Student: Here are the two chains I'm starting from, a target and a nanobody.
Target, a response regulator from Brevibacillus: MSTAMLYYLAWHEDDWLDEVLDRFPEINAIVPSVKTFELLAKQRESGEVERAVLVLNAAVEQERCKEFLRLFQEHPQLSADPLYIVGLKPEEEEAWQEAYPHAKIIVITGFAVEFDYDAVLARMEIDLEGAH
Starting nanobody: EVQLVESGGGLVQTGDSLRLSCAASGSDSEFPRMAWFRQAPGKQRELVARVESDGSTKYADFAKVRFTISRDTAKQTVYLQMSSLRPEDTAVYYCAVRQRFLQYWGQGTQVTVSS

The two are predicted to dock like this:
């Protein structure tokens, strides 16, 4: 069966998990381990999943997140999927954008209570549906 | 295992009120989040409101004025008070709780609002 899937990947819970599940209540949330990468790759290579949108919260366990991202970037099919990186501090944005040039990096500046999560989530939904 | 039992749905007239209830069981600890979602025919499931263990809430824009979410922590029960109901509120209403990354769902209760 052909399917498009959104994956939320994080080592911890924070407001991003809440906001993503509020908008996409039926999706998978999972840790970005090497085992998770192997599962995603197997699902793509078999054709079980044809497209994905990945949302990685890199607020904690950043070395493990970077290992996941290295494997992701090296995979010929997954590396073309939309990738969002959330949870970074503003001062981290430039280095991460340079390391992961195709990632959509979302950094919250100012007061977090005033951040427009809905605008970002709407973009994720557009990517999931395959529109430009 | 977590079990959720919704009640309180039914057929009502435009302008009526309804109170939905959902009892959660199967966990020794308090659920950090309880919520109501709804799904109208042909639409995706959408958040109506959620309430945290600390009492803080979030409402969808359509619900902010007309709906009130509350919880009874001792009973592990979440409520949705719906007022001034409109035909566009017609949907299956689902109770949800979350533990860490897992979201658990009730079977849903139908709310139908006739003109």
């Amino acid at each position: 069966m052909s399917t498009a899937m959104l994956y939320y990947l994080a080592w911890h819970e924070d407001d991003w998990l809440d906001e993503v599940l509020d908008r996409f209540p039926e999706i998978n949330a999972i840790v970005p381990s090497v085992k998770t990468f192997e599962l995603l790759a197997k699902q793509r290579e078999s054709g079980e999943v044809e497209r994905a949108v990945l949302v990685l919260n890199a607020a904690v366990e950043q070395e493990r997140c970077k290992e996941f991202l290295r494997l992701f970037q090296e995979h010929p099919q997954l590396s073309a999927d939309p990738l969002y990186i959330v949870g970074l501090k503003p001062e981290e944005e430039e280095a991460w954008q340079e390391a992961y040039p195709h990632a959509k990096i979302i950094v919250i500046t100012g007061f977090a209570v005033e951040f427009d999560y809905d605008a970002v989530l709407a973009r994720m939904e557009i990517d999931l549906e395959g529109a430009h | 295992e977590v079990q959720l039992v919704e009640s309180g749905g039914g057929l009502v007239q435009t302008g009526d009120s309804l109170r939905l209830s959902c009892a959660a069981s199967g966990s020794d600890s308090e659920f950090p989040r309880m919520a109501w979602f709804r799904q109208a025919p042909g639409k995706q499931r959408e958040l109506v409101a959620r309430v945290e263990s600390d009492g803080s809430t979030k409402y969808a824009d359509f619900a902010k004025v007309r709906f009130t979410i509350s919880r009874d922590t001792a009973k592990q029960t979440v409520y949705l008070q719906m007022s001034s109901l409109r035909p566009e509120d017609t949907a299956v209403y689902y109770c949800a709780v979350r533990q860490r990354f897992l979201q658990y769902w009730g079977q849903g209760t139908q709310v139908t609002v006739s003109s």
Where does the binder sit?

Tutor: On an acidic patch. The target's helices supply Asp15, Leu17, Asp18, Glu19, Leu21 and Asp22, and its loops supply Ala10 to Glu13 and Phe24 to Ala29. In the starting model, binder residues Arg33 (CDR1), Arg50 and Lys58 (CDR2), and Arg98 and Arg100 (CDR3) pair with target acids. Phe101 in CDR3 fills a pocket around Ala10, His12, Glu13, Leu17 and Ala29, while framework residues Phe37, Arg45, Leu47 and Trp105 line the edge near Asp22 and Pro25. Residues are counted straight along each chain, not by an antibody scheme. The structures are models, and every outcome I give is a computed interface prediction, not a measured affinity. Each variant is built on the parent, the best design so far.

Student: Gln103 is in CDR3. If we swap in the Q103E variant, does the binder hold onto the target any differently?

Tutor: Yes, it is predicted to lose hold, by a large margin. In the parent, the Gln103 side chain hydrogen-bonds to the backbone of target Pro25. With Glu103 the model gives no reliable placement. A likely reason is charge: the substitution puts a negative side chain on a binder facing an acidic surface. The parent is unchanged.

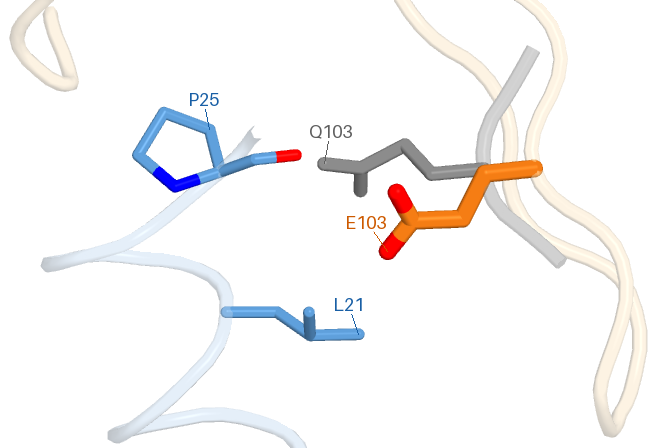
Q103E in CDR3, laid onto the earlier design's pose, with target residues Leu21 and Pro25. Only one of the repeated predictions is pictured each time, with dashes for its possible hydrogen bonds; the text goes by what most predictions agree on, which may be fewer bonds.

Student: Should R100F be avoided? That is also CDR3.

Tutor: Not necessarily; it is predicted to be about neutral. Arg100 packs against target Glu13 and forms a salt bridge with it. Phe100 loses the salt bridge but still packs on Glu13. Perhaps contact with the aromatic ring makes up for the lost charge pairing. With no gain, the parent stays.

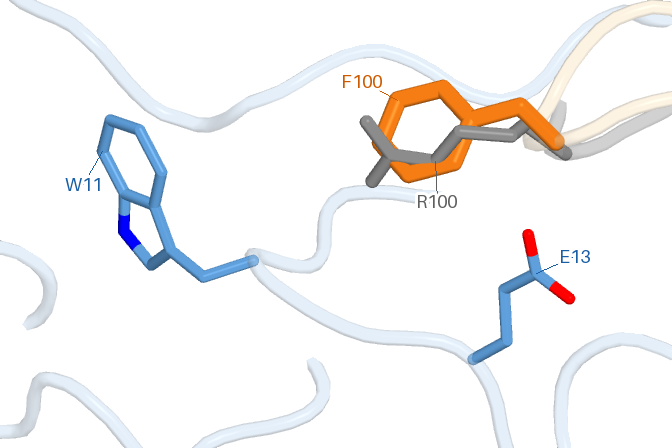
R100F in CDR3, with target residues Trp11 and Glu13.

Student: I only have budget for variants that improve binding. Does R98M qualify?

Tutor: It doesn't; predicted binding goes down sharply. Arg98, in CDR3, packs on target Leu17 and Leu21 and forms a salt bridge with Asp18. Met98 could still offer a greasy chain to the leucines, but it has no charge for Asp18, which probably matters here. The interface is no longer modelled with confidence, and the parent stays.

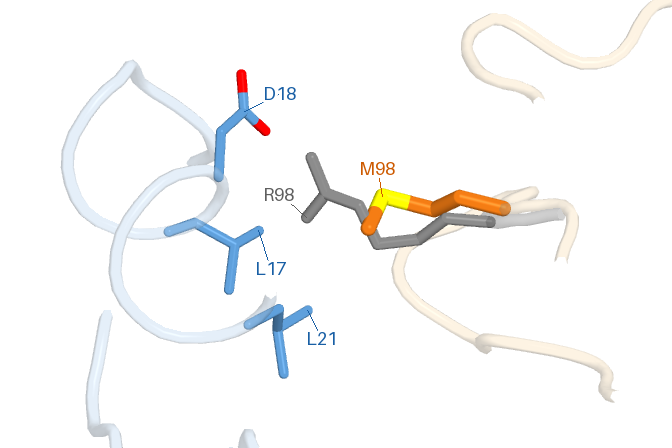
R98M in CDR3, laid onto the earlier design's pose, with target residues Leu17, Asp18 and Leu21.

Student: Does F101Y strengthen the binding of the binder to the target? It only adds a hydroxyl.

Tutor: No, binding is predicted to get much weaker. Phe101 packs on Ala10, His12, Glu13, Leu17, Ala29 and Ile30. Tyr101 gains hydrogen bonds to the backbone of Ala10, Trp11 and His12, yet its packing shrinks to His12, Glu13 and Leu17. The added polar group may suit this pocket poorly, though the contacts alone don't settle why the drop is so large. The parent stays.

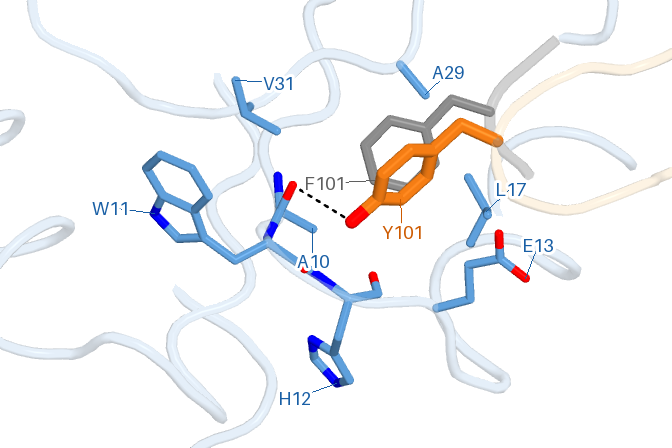
F101Y in CDR3, with target residues Ala10, Trp11, His12, Glu13, Leu17, Ala29 and Val31.

Student: My supervisor asked me to check this one in CDR1: is the R33Y version a better binder than the running best?

Tutor: Yes, it's the better binder by prediction. Arg33 packs on Asp18 and forms a salt bridge with it. Tyr33 packs on both Asp18 and Asp22 and hydrogen-bonds to Asp22. Some charge pairs elsewhere disappear, Arg45 with Glu26 and Lys58 with Asp22, so the gain isn't free. My inference is that a ring plus a hydroxyl lets one side chain serve both acids. R33Y becomes the parent.

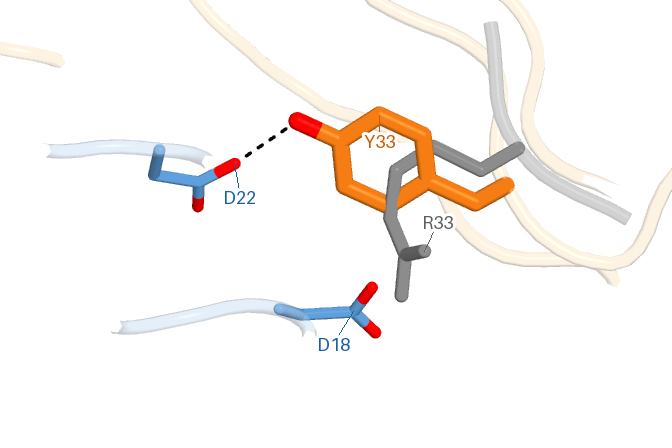
R33Y in CDR1, with target residues Asp18 and Asp22.

Student: On that parent, if we swap in the R98H/F101N variant, does the binder hold on any differently?

Tutor: Yes, it is predicted to lose hold, and badly. Arg98 now bridges Asp18 and Asp22 and reaches the backbone of Asp18 and Leu21; Phe101 fills its pocket. Neither His98 nor Asn101 is placed reliably. Histidine is shorter and carries less positive charge, and asparagine is small and polar, so either could be to blame. This pair can't separate them. The parent stays R33Y.

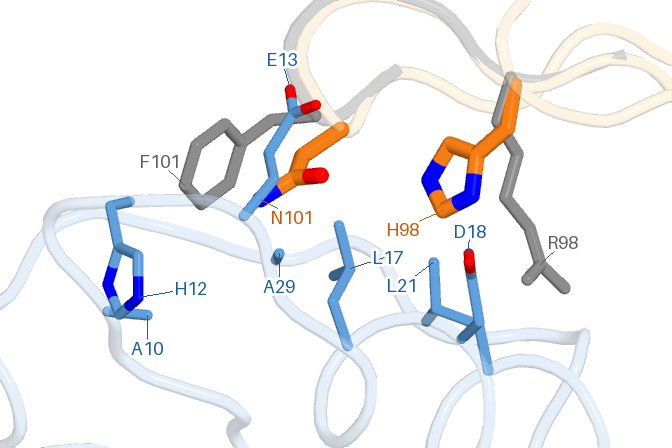
R98H and F101N in CDR3, laid onto the earlier design's pose, with target residues Ala10, His12, Glu13, Leu17, Asp18, Leu21 and Ala29.

Student: Should S29Y/Y33R be avoided? Both are in CDR1.

Tutor: Yes, predicted binding drops, though less drastically than in the last variant. Ser29 has no steady contact, and Tyr29 only grazes Glu13. Arg33 forms salt bridges with Glu13 and Asp18 but gives up Tyr33's packing and its hydrogen bond to Asp22. That fits the earlier preference for Tyr33 over Arg33, though Tyr29's own effect isn't isolated. The parent is kept.

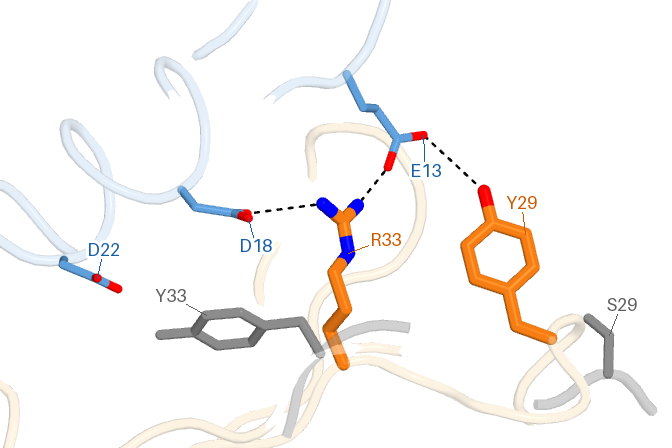
S29Y and Y33R in CDR1, with target residues Glu13, Asp18 and Asp22.

Student: I only have budget for improvements. Does K58L, in CDR2, qualify?

Tutor: It doesn't; predicted binding falls steeply. Lys58 forms a salt bridge with target Glu19. Leu58 is uncharged and cannot replace it, which is the likeliest reason the modelled interface becomes unreliable. The parent is unchanged.

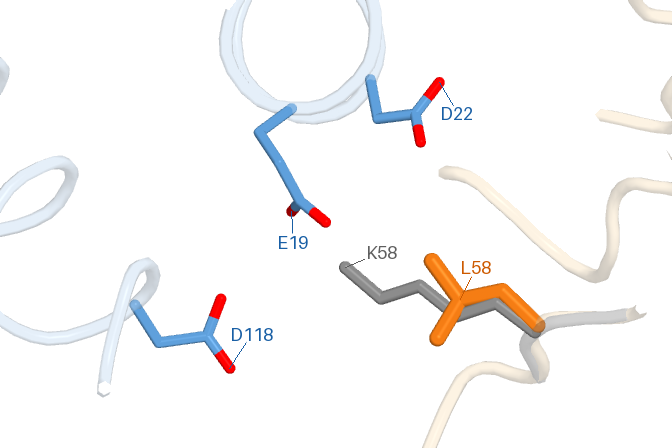
K58L in CDR2, laid onto the earlier design's pose, with target residues Glu19, Asp22 and Asp118.

Student: Does R100G strengthen the binding of the binder to the target?

Tutor: No, it is predicted to get far weaker. In this parent, Arg100's listed contact is a hydrogen bond from its backbone to Glu13. Glycine has a backbone too, so that contact doesn't explain the loss. Glycine's flexibility may loosen the loop, but that is a guess. The parent stays.

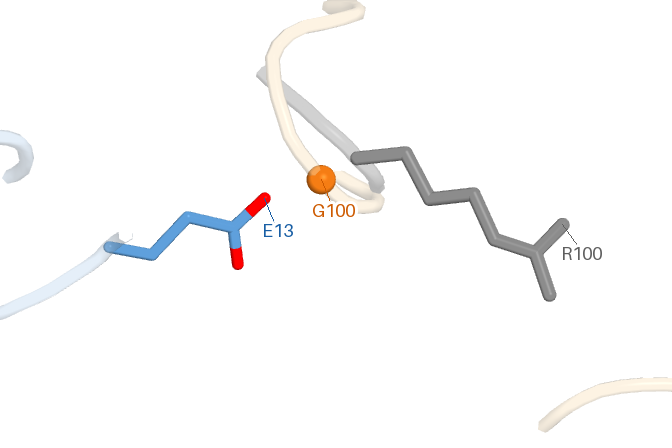
R100G in CDR3, laid onto the earlier design's pose, with target residue Glu13.

Student: Another for my supervisor: is the Y33F/F101G version a better binder than the running best?

Tutor: No, it's a much poorer binder by prediction. Phe33 lacks the hydroxyl that Tyr33 uses to reach Asp22, and Gly101 has no side chain to fill the pocket at Ala10, His12, Glu13 and Ala29. The emptied pocket is a plausible cause, but the two changes came together. The parent remains R33Y.

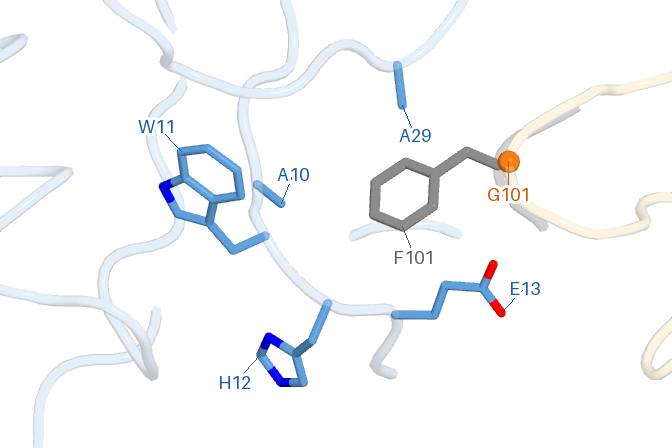
F101G in CDR3, from the Y33F/F101G variant, laid onto the earlier design's pose, with target residues Ala10, Trp11, His12, Glu13 and Ala29.

Student: If we swap in F101N by itself, does the binder hold onto the target any differently?

Tutor: Yes, it is predicted to lose hold, again by a large margin. This isolates a substitution we met alongside R98H: Asn101 is damaging without any help. It is smaller and more polar than Phe101, so it probably fills the pocket poorly. The parent stays.

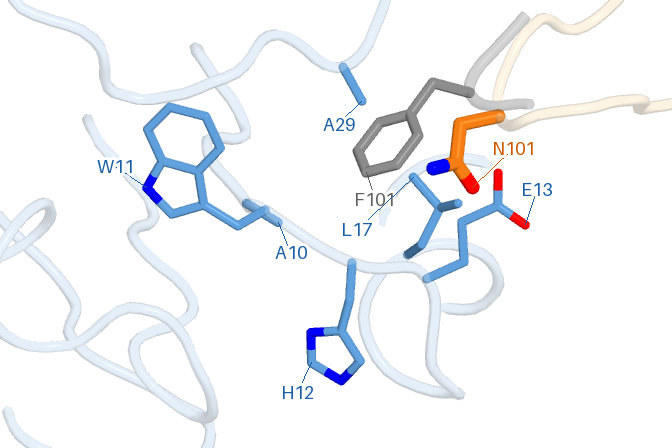
F101N in CDR3, laid onto the earlier design's pose, with target residues Ala10, Trp11, His12, Glu13, Leu17 and Ala29.

Student: Should R100K/F101H be avoided?

Tutor: Yes, predicted binding drops heavily. Lys100 keeps the positive charge, while His101 swaps a greasy ring for a more polar one. I would suspect His101 first, but no variant tests either change alone, so that stays a suspicion. The parent is kept.

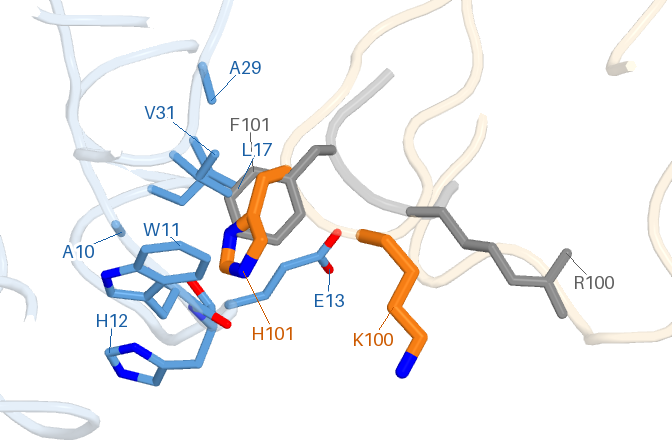
R100K and F101H in CDR3, with target residues Ala10, Trp11, His12, Glu13, Leu17, Ala29 and Val31.

Student: With my budget only for improvements, does R100G/F101L qualify?

Tutor: It doesn't; predicted binding goes down by a lot. Gly100 was already this harmful alone on the same parent, and Leu101 doesn't rescue it. Whether Leu101 does harm of its own can't be read from this pair. The parent is unchanged.

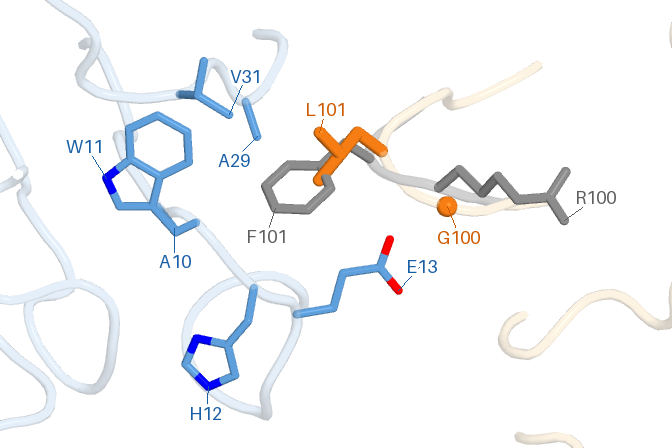
R100G and F101L in CDR3, laid onto the earlier design's pose, with target residues Ala10, Trp11, His12, Glu13, Ala29 and Val31.

Student: Does Y33P/Q99D strengthen the binding of the binder to the target?

Tutor: No, it is predicted to be far weaker. Pro33 has neither the ring nor the hydroxyl that Tyr33 offers Asp18 and Asp22. Asp99, in CDR3, replaces a Gln that makes only marginal contact with Glu13, and brings negative charge towards that acid. Either could hurt; the shares are unknown. The parent stays.

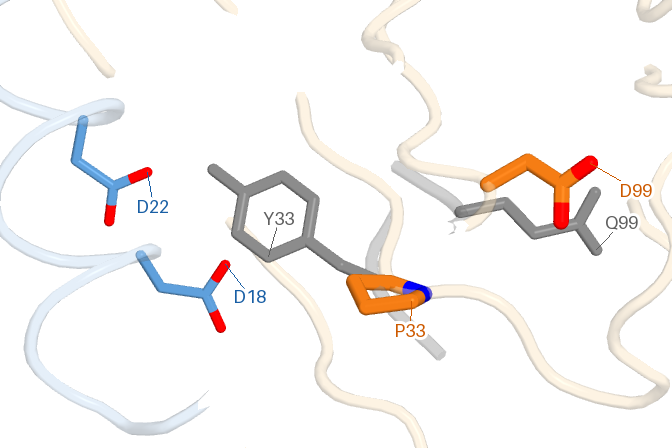
Y33P in CDR1 and Q99D in CDR3, laid onto the earlier design's pose, with target residues Asp18 and Asp22.

Student: For my supervisor again: is the R50Y/F101Y version a better binder than the running best?

Tutor: No, it's a far poorer binder by prediction. Arg50, in CDR2, forms salt bridges with Glu19 and Asp22, which an uncharged Tyr50 cannot do. Tyr101 also failed alone on the starting design, so the loss can't be pinned on position 50. The parent remains.

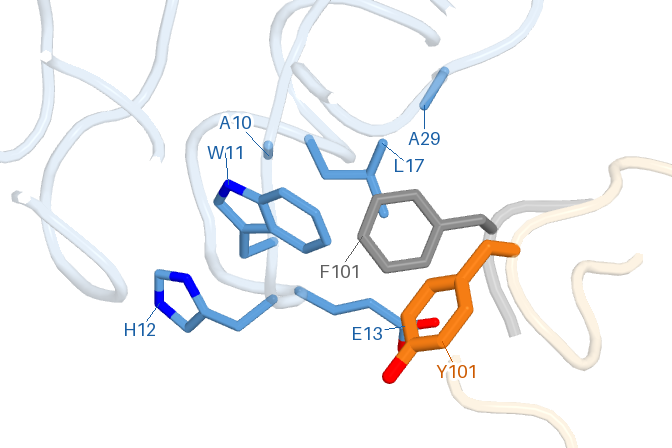
F101Y in CDR3, from the R50Y/F101Y variant, laid onto the earlier design's pose, with target residues Ala10, Trp11, His12, Glu13, Leu17 and Ala29.

Student: If we swap in the Y33F/F101L variant, does the binder hold onto the target any differently?

Tutor: Yes, it is predicted to lose hold, by a wide margin. Leu101 still packs on Ala10, Trp11, Glu13 and Ala29, but Phe33 merely brushes Asp18 and loses the hydrogen bond to Asp22. Gln103 also loses its link to the Pro25 backbone. The missing hydroxyl at 33 is a reasonable suspect, not a proven one. The parent stays.

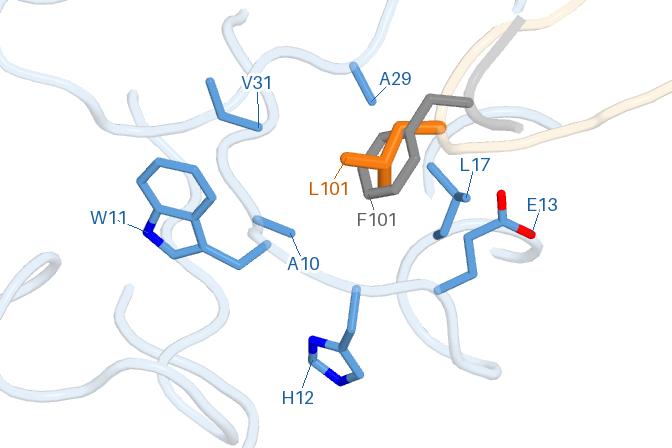
F101L in CDR3, from the Y33F/F101L variant, with target residues Ala10, Trp11, His12, Glu13, Leu17, Ala29 and Val31.

Student: Should F101L/Q103R be avoided?

Tutor: No, it is predicted to boost binding. Leu101 packs only on His12 and Glu13, less than Phe101 did. Arg103, however, packs on Leu21 and Pro25, and its side chain hydrogen-bonds to the backbone of Leu21, Phe24, Pro25 and Ile27. Arg103's long, polar reach probably outweighs the thinner pocket contact, but the two changes were never separated. This variant becomes the parent.

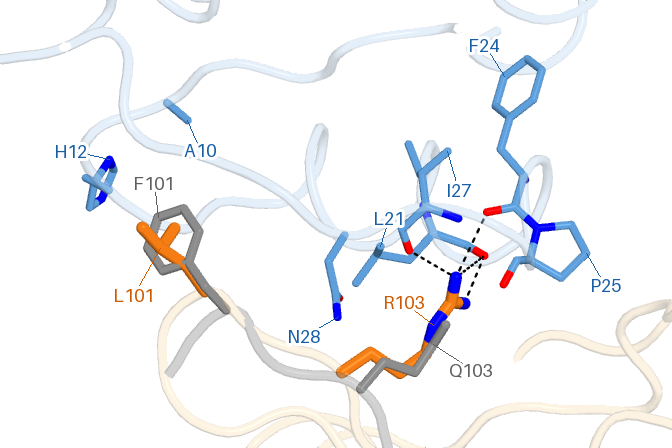
F101L and Q103R in CDR3, with target residues Ala10, His12, Leu21, Phe24, Pro25, Ile27 and Asn28.

Student: So which design comes out on top?

Tutor: That last one, carrying R33Y/F101L/Q103R. It is predicted to be far better than the starting nanobody, with a confidently modelled interface. Its sequence: EVQLVESGGGLVQTGDSLRLSCAASGSDSEFPYMAWFRQAPGKQRELVARVESDGSTKYADFAKVRFTISRDTAKQTVYLQMSSLRPEDTAVYYCAVRQRLLRYWGQGTQVTVSS

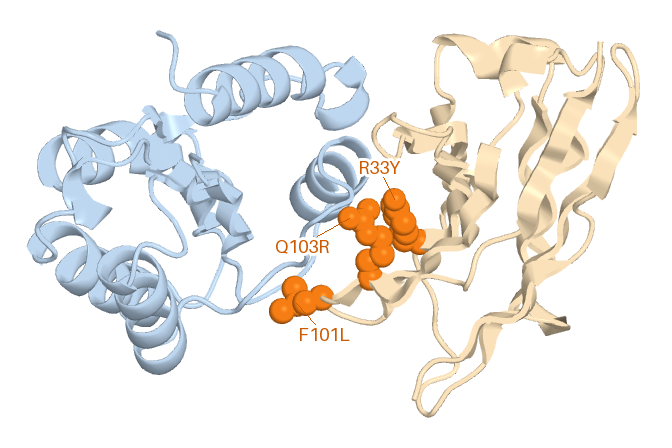
The whole final complex, target in pale blue and binder in pale orange, with the side chains that differ from the start as orange spheres.

Student: What does this target want from a binder, then?

Tutor: Mostly positive charge, well placed. The predictions favor keeping Arg98 for Asp18 and Lys58 for Glu19 and Asp22, since an uncharged replacement at either was costly. Arg50 pairs with the same acids as Lys58 and looks worth keeping, though it was never tested alone. At 33, favor Tyr over Arg; Phe and Pro appeared only in losing pairs, so their own effects are uncertain. At 101, favor a greasy side chain: Asn and Tyr each failed alone, Gly and His failed in pairs, and Leu succeeded only alongside Arg103. At 103, avoid Glu; Arg looks promising, with its credit shared with Leu101. At 100, Arg and Phe were roughly equal on the starting design, while Gly was harmful on the later one. Phe37, Leu47 and Trp105 pack around Asp22 and Pro25 but were never varied, so leaving them alone is the cautious choice. Above all, be wary of adding negative charge facing this acidic patch.